# Mutating an antibody against a phage tail assembly protein

The target is a phage tail assembly protein from Pasteurellaceae: MSNQAVETLKNLRVYTTYQLKHPVDLADGTRLTEINLRRLKGKDLGDFEEKRLDSKHEYQMVKFFVNRLSNLTFEDIDELDGIDINGLTVLIVDLLLEGKPKASES

The starting antibody Fv, numbered sequentially along each chain: VH: QITLKESGPTLVKPTQTLTLTCTFSGFSLSTSDYAVSWIRQPPGKALEWLASIFSNDDKDNNPSLKSRLTVTKDTSKNQVVLTMTNMDPVDTATYYCARMDHPSYFGNIFDIWGQGTLVTVSS VL: DIQMTQSPSSLSTSVGDRVTITCRASQDVVPYLAWYQQKPGKAPKLLIYAAKYLQSGVASRFSGSGSGTDFTFTISSLQPEDVATYFCQQSHGDPLTFGQGTKLEIK

Computed backbone of the complex, before any changes:
């Protein structure tokens, strides 16, 4: 048990985890309670820029990065509650701006 | 250096059409992911977003004014033109053009503004 | 339309004081909130974007926080050159909307 737990942690590529406020049952029969995201890489940013989103594309942006950084399909993302889409949006924006000067007092 | 400057009439009579030109330098709308936007500010009141035009020629208009607004661009001249029909005294405001910074996933923010031009609508 | 309500509408305080201005959105605007400074007779200047990120070239005494509907703008130590009107802007919903502004004065 403890060796399996150690091996599981070693194999995780999780950088951050979003806890769903409204868990969903996916089409494959699993119940999703959290979304694990890996770190952004240069290819993720480059591929997003090639999409040439020139108007308001908030949901399309969130959907792109959640799909790229997690194991969720676009169809899985479409099943998420709106509150959780908003929470993921905050998380994605923070990931994209990581390392930029924050204007917070913390 | 990035600059934008509004030009056009400063006095318009009710029912006339207003045409304003934004001339900008230091960036281009031909090959970039920027937009140029028009925002107005009536004296002593809040700013109101009017319209945006993107490098790919996509346009976005304030729904409350959509029937009165046309925005176009001339990329060879680095110009964006706003046309607003059927002017009324309540349209008296300072009109600004501003650059909307890409990418929009940080929000549609106006990072560089022109100095503005006051347009007065009266008979 | 998403209404942006600022508080207070005006404020008079002393150099060196901490200044706090709030902005409430009528709907969840996620992190898509910006803060601008506008001096009399001048165009607005962007200070803060995505609720809490400092625009390039802006002094570090300016800060922002919040998400959803409740946002705060702070000047940690007021300077004489900070006399201006400050306003928030959301870009989550169509149309883009601005707060009515907070006029900041020095005693």
């Amino acid at each position: 048990m403890s060796n399996q737990a150690v091996e599981t942690l070693k194999n995780l590529r999780v950088y951050t985890t979003y806890q769903l406020k409204h868990p969903v049952d996916l089409a494959d029969g699993t119940r999703l309670t959290e979304i694990n995201l890996r770190r952004l890489k240069g290819k993720d940013l480059g591929d997003f820029e090639e999409k040439r989103l020139d108007s308001k594309h908030e949901y399309q942006m969130v959907k792109f990065f959640v799909n790229r950084l997690s194991n969720l399909t676009f169809e899985d993302i479409d099943e998420l509650d709106g509150i959780d889409i908003n929470g993921l949006t905050v998380l994605i924006v923070d990931l994209l701006l990581e390392g930029k000067p924050k204007a917070s007092e913390s | 250096q990035i600059t934008l400057k509004e030009s056009g009439p400063t006095l318009v009579k009710p029912t006339q059409t207003l045409t304003l030109t934004c001339t900008f330098s230091g960036f281009s709308l031909s090959t970039s992911d920027y937009a140029v936007s028009w925002i107005r500010q009536p004296p002593g009141k809040a700013l109101e977003w009017l319209a945006s035009i993107f490098s790919n020629d996509d346009k976005d208009n304030n729904p409350s004014l959509k029937s009165r607004l046309t925005v176009t661009k001339d990329t060879s001249k680095n110009q964006v033109v706003l046309t607003m029909t059927n002017m009324d005294p309540v349209d008296t405001a300072t009109y600004y053009c501003a650059r909307m910074d890409h990418p929009s996933y940080f929000g549609n923010i106006f990072d560089i503004w022109g100095q503005g031009t006051l347009v007065t609508v009266s008979s | 339309d998403i209404q942006m309500t600022q508080s207070p509408s005006s404020l008079s305080t002393s150099v060196g004081d901490r200044v706090t201005i709030t902005c409430r959105a009528s709907q969840d605007v996620v992190p898509y909130l910006a803060w601008y400074q506008q001096k009399p007779g001048k165009a607005p200047k962007l200070l803060i974007y995505a609720a809490k990120y400092l625009q390039s070239g802006v002094a570090s005494r300016f800060s922002g926080s919040g998400s959803g509907t409740d946002f705060t703008f702070t000047i940690s130590s007021l300077q004489p050159e900070d006399v201006a009107t400050y306003f928030c802007q959301q870009s989550h919903g169509d149309p883009l909307t601005f707060g009515q502004g907070t006029k900041l004065e020095i005693k």

All structures and binding effects here are computed predictions, not laboratory measurements.

## Light A50Q/Y53T

Problem: Does light A50Q/Y53T strengthen or weaken the predicted complex?

Solution: It weakens it greatly, so the starting design remains the baseline. In CDR-L2, light Tyr53 hydrogen-bonds to target Asp94 and rests against Leu97 and Lys102, while light Ala50 grazes target Val93 and Leu97. The mutant cannot be placed reliably, so neither ring loss nor crowding can be confirmed as the cause.

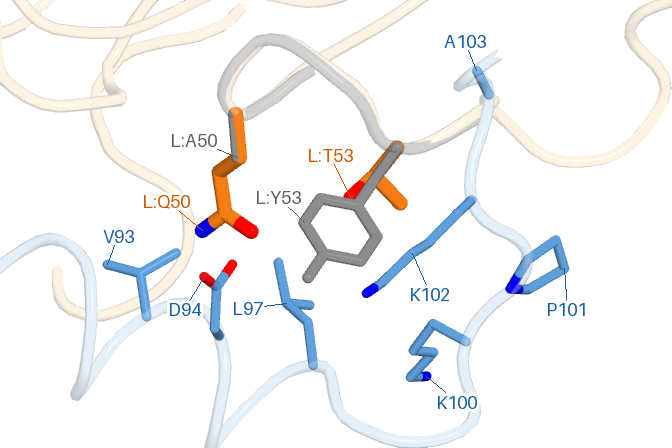
Light A50Q/Y53T overlaid on the earlier pose near target Asp94 and Leu97, with old side chains gray, new ones orange and target residues blue. Each close-up shows one of several predicted models, with close polar atoms joined by dashes; the text goes by what most predictions agree on, which may be fewer bonds.

## Heavy F54Y/light H92Y

Problem: Is heavy F54Y/light H92Y predicted to bind more tightly or loosely than the baseline?

Solution: More loosely. Light Tyr92 still touches target Glu58 but lacks histidine's hydrogen bond, a plausible cost. Heavy Tyr54 only brushes target Asp54, where phenylalanine has no stable contact.

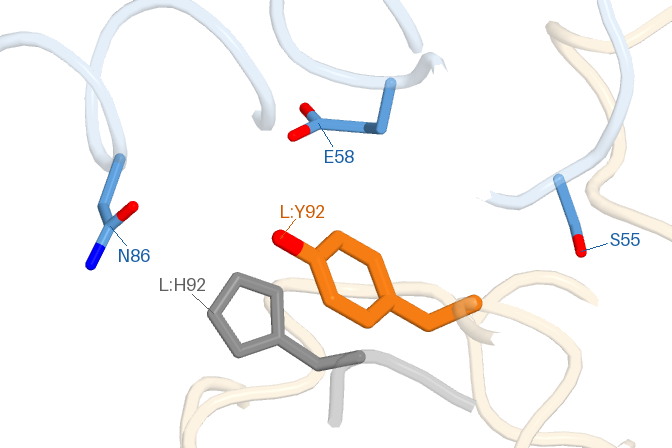
Light H92Y beside target Glu58.

## Heavy D33G/light V30I

Problem: Is heavy D33G/light V30I likely to reinforce the interaction?

Solution: Yes, predicted binding improves, and this becomes the baseline. Light Ile30 keeps valine's contacts with target Asn86 and Thr89, perhaps fitting that helix more fully. Heavy residue 33 has no lasting contact before or after, while heavy Phe106 gains one with target Lys100. Either mutation could be responsible.

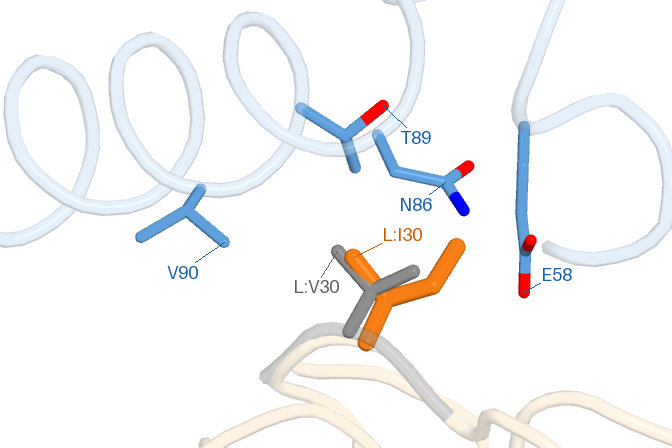
Light V30I beside target Asn86 and Thr89.

## Light S91R

Problem: Does light S91R strengthen or weaken the modelled complex?

Solution: It weakens it. Serine in CDR-L3 hardly reaches target Glu58, whereas arginine presses against it and forms a salt bridge. Heavy Phe106 trades target Lys100 for Leu96. These contacts do not readily explain the decline.

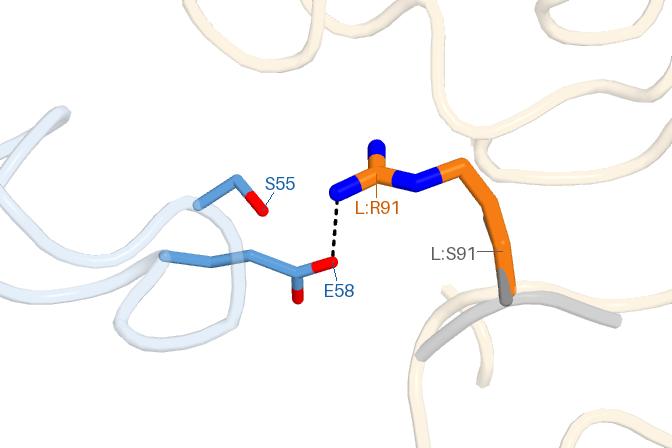
Light S91R near target Ser55 and Glu58.

## Light Y32K

Problem: Should we expect light Y32K to be a tighter or looser binder?

Solution: Much looser, by prediction. Light Tyr32 lies against target Glu58, Thr89 and Val93, and the lysine design has no dependable pose. A flexible, charged chain probably cannot replace the ring's broad surface.

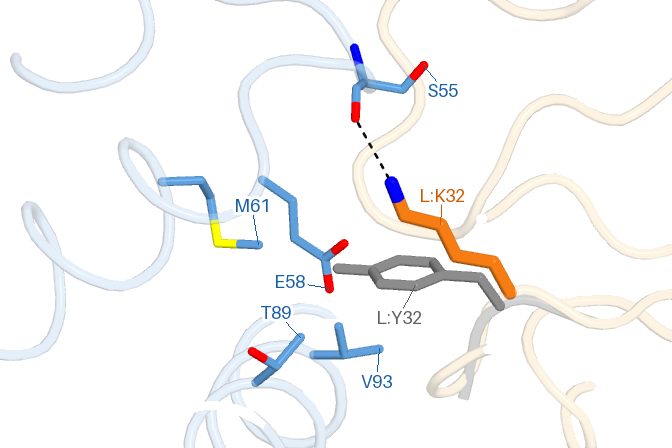
Light Y32K with target Glu58, Thr89 and Val93.

## Heavy S104W/light I30Q

Problem: Is heavy S104W/light I30Q likely to reinforce binding?

Solution: No, it is predicted to undermine it. Heavy Trp104 replaces serine's hydrogen bond to the target Leu53 backbone with packing across Leu53 to Ser55, Glu58 and Met61. Light Gln30 leaves target Asn86 and Thr89 for Val90. The antibody shifts, possibly to accommodate tryptophan's bulk.

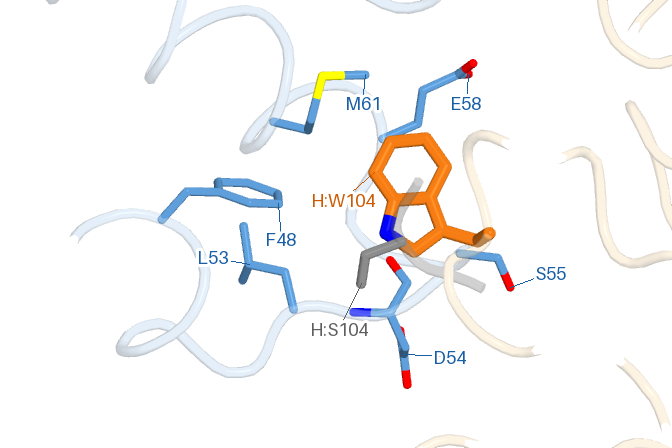
Heavy S104W among target Leu53, Glu58 and Met61.

## Heavy S104P

Problem: Does heavy S104P strengthen or weaken the predicted complex?

Solution: It strengthens it and joins the baseline. Proline gives up serine's hydrogen bond to nestle against target Phe48, Leu53, Asp54 and Met61. Heavy His102 gains a backbone hydrogen bond with target Ser55, and heavy Tyr105 gains contact with target Met61 and Leu97. Proline probably suits this largely hydrophobic patch while stiffening CDR-H3.

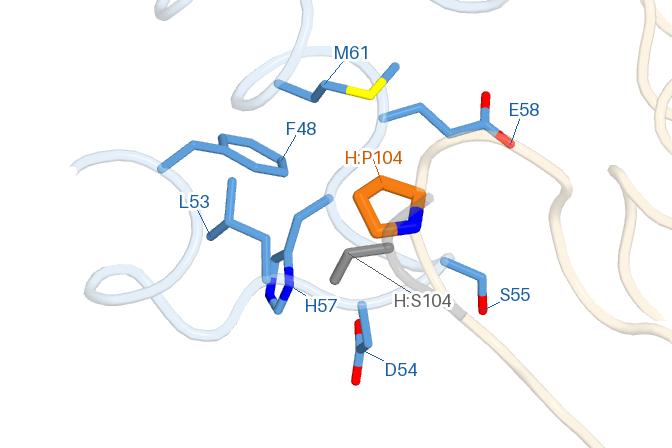
Heavy S104P among target Phe48, Leu53 and Met61.

## Heavy F106K

Problem: Is heavy F106K modelled as a tighter or looser binder than the baseline?

Solution: Tighter, and it is carried forward. Phenylalanine only skims target Leu97 and Lys102, and lysine makes no persistent contact. The benefit may be indirect, since neighbouring heavy Tyr105 now reaches target Val93, and lysine tolerates solvent better.

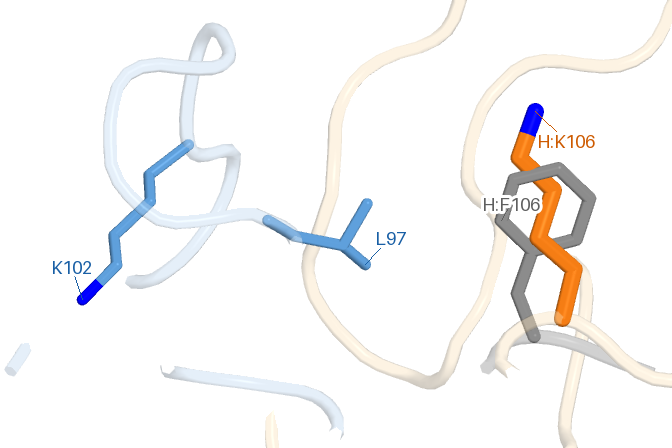
Heavy F106K near target Leu97 and Lys102.

## Heavy P104I/light P31I

Problem: Is the interaction likely to be reinforced by heavy P104I/light P31I?

Solution: No, predicted binding falls sharply. Light Ile31 retains proline's contacts with target Val90 and Val93, while heavy Ile104 swaps target Leu53 for Ser55. Heavy His102 loses its backbone bond, and heavy Tyr105 leaves target Met61 and Val93 for Phe48. One or both prolines may hold a useful loop shape.

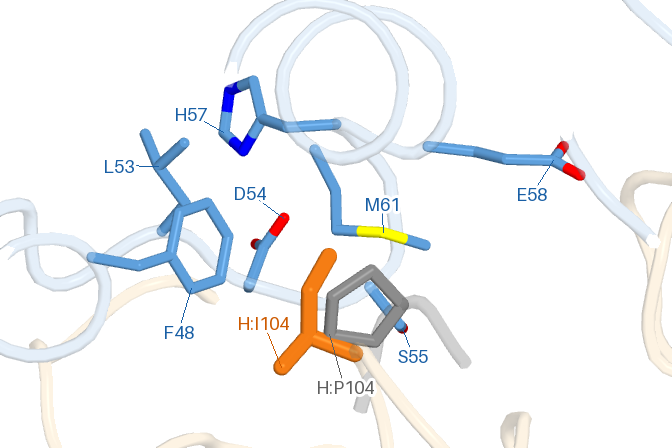
Heavy P104I near target Phe48, Ser55 and Met61.

## Heavy P103N/light I30T

Problem: Does heavy P103N/light I30T strengthen or weaken the computed complex?

Solution: It weakens it severely. Heavy residue 103 scarcely meets the target either way. Light Thr30 moves from target Asn86 and Thr89 to Val90, and light Asp28 and His92 lose their hydrogen bonds. Glutamine makes the same move, hinting that polar side chains fit poorly here.

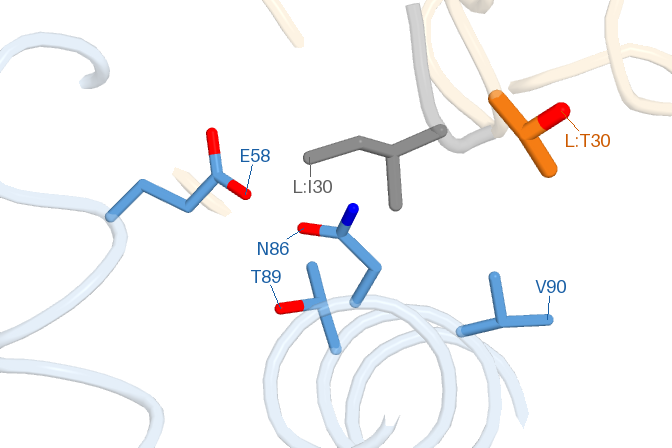
Light I30T near target Asn86, Thr89 and Val90.

## Light L54I/H92K

Problem: Is light L54I/H92K expected to bind more tightly or loosely?

Solution: More loosely. Light Ile54 keeps its backbone bond to target Pro101 but leans on Lys102 instead of Ala103. Light Lys92 turns the hydrogen bond with target Glu58 into a salt bridge. Light Asp28 and Ile30 both release target Asn86, which may outweigh that pairing.

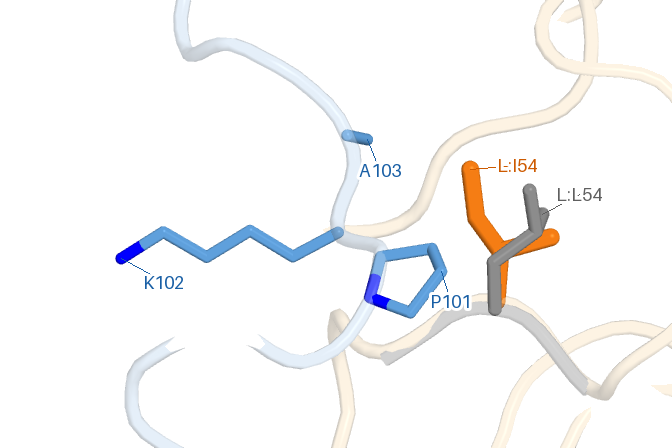
Light L54I beside target Pro101, Lys102 and Ala103.

## Heavy H102K

Problem: Is heavy H102K likely to reinforce the interaction?

Solution: No, the model has it badly undermined. Histidine's backbone bond to target Ser55 disappears, and lysine finds no stable partner. The histidine side chain may help position the backbone for that bond.

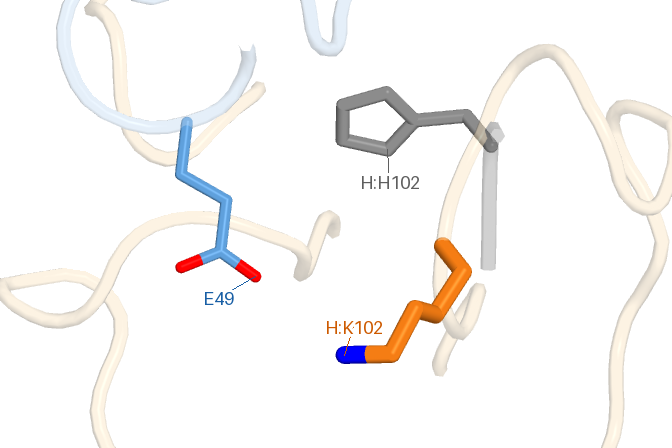
Heavy H102K with target Glu49, the old binder overlaid on the new pose.

## Light K52R

Problem: Does light K52R strengthen or weaken the predicted complex?

Solution: Neither appreciably, so lysine stays. Both residues form a salt bridge with target Asp94 and a backbone bond with Ala103. Arginine avoids a close approach to positively charged target Lys102, without evident benefit.

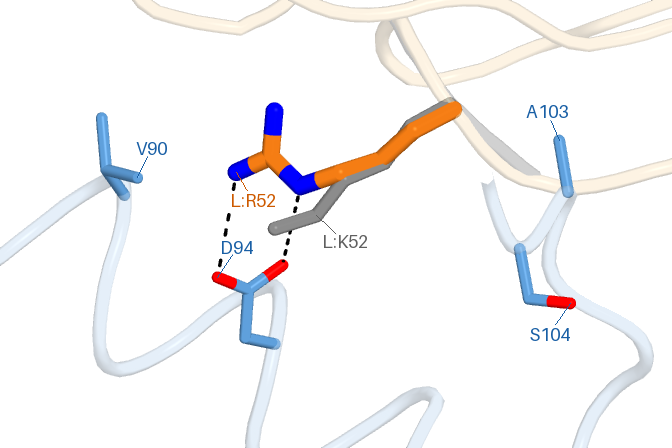
Light K52R beside target Asp94 and Ala103.

## Heavy G107H

Problem: Relative to the baseline, is heavy G107H a tighter or looser predicted binder?

Solution: Looser. Glycine just grazes target Ser55, whereas histidine contacts Ser55 and Glu58, hydrogen-bonding to the latter. However, light Pro31 loses target Val93 and light Ser63 loses target Ser104, suggesting that added bulk disturbs the fit elsewhere.

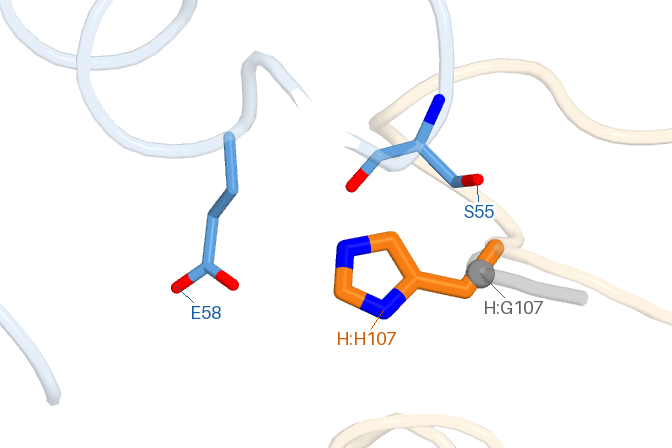
Heavy G107H beside target Ser55 and Glu58.

## Heavy D58E/P104N

Problem: Is heavy D58E/P104N likely to reinforce binding?

Solution: No, computed binding drops steeply. Heavy Glu58 gains hydrogen bonds to target Ser55 and His57, which aspartate lacks. Heavy Asn104 bonds to the target Leu53 backbone but retains only Phe48 of proline's packing partners, and heavy His102 loses its backbone bond. The new polar contacts apparently cannot compensate.

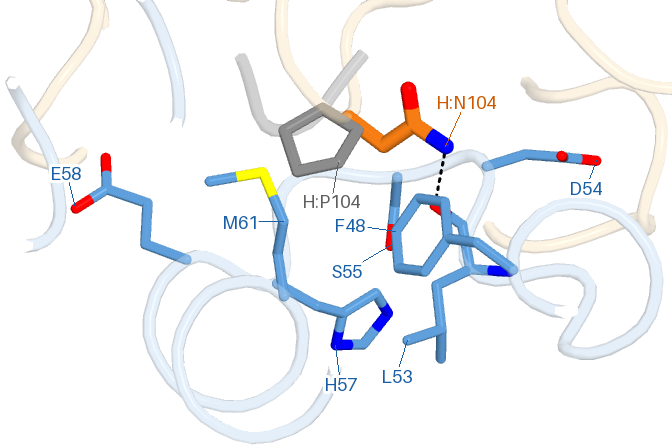
Heavy P104N near target Phe48, Leu53 and Met61.

## Heavy D33G/S104P/F106K with light V30I

The best design carries these mutations and is predicted to bind far better than the start: VH: QITLKESGPTLVKPTQTLTLTCTFSGFSLSTSGYAVSWIRQPPGKALEWLASIFSNDDKDNNPSLKSRLTVTKDTSKNQVVLTMTNMDPVDTATYYCARMDHPPYKGNIFDIWGQGTLVTVSS VL: DIQMTQSPSSLSTSVGDRVTITCRASQDVIPYLAWYQQKPGKAPKLLIYAAKYLQSGVASRFSGSGSGTDFTFTISSLQPEDVATYFCQQSHGDPLTFGQGTKLEIK

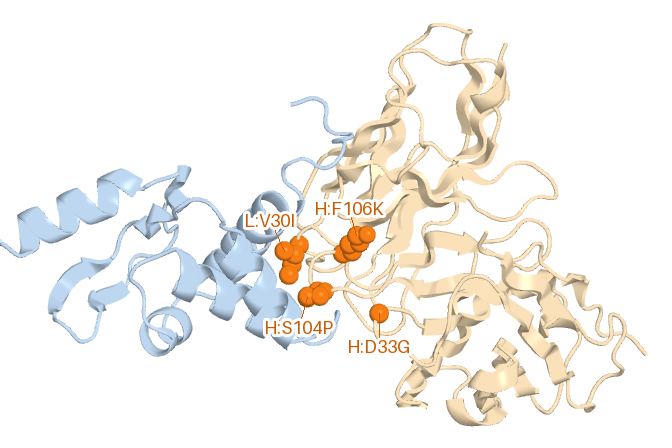
The final complex, with the target pale blue, the antibody pale orange and mutated side chains as orange spheres.

## What this target wants

In CDR-H3, the predictions favor heavy Pro104 against target Phe48, Leu53 and Met61, with aromatic heavy Tyr105 covering target Val93, Leu96 and Leu97. They also prefer histidine at heavy 102, lysine over phenylalanine at 106, and tiny glycine at 107.

On the light chain, they favor hydrophobic Ile30 and Pro31 and aromatic Tyr32 along the target helix spanning Asn86 to Val93, though only Tyr32 is tested alone. The best model keeps hydrogen bonds from light Asp28, Tyr53 and His92 to target Asn86, Asp94 and Glu58, respectively. Light 52 accepts lysine or arginine, and the backbones of light 52, 54 and 64 hold the target loop at Pro101 and Ala103.

The predictions argue against replacing heavy Pro104 or light Tyr32 and, more tentatively, against polar residues at light 30. They also discourage chasing target Glu58: each design that gives it a new salt bridge or hydrogen bond fares worse.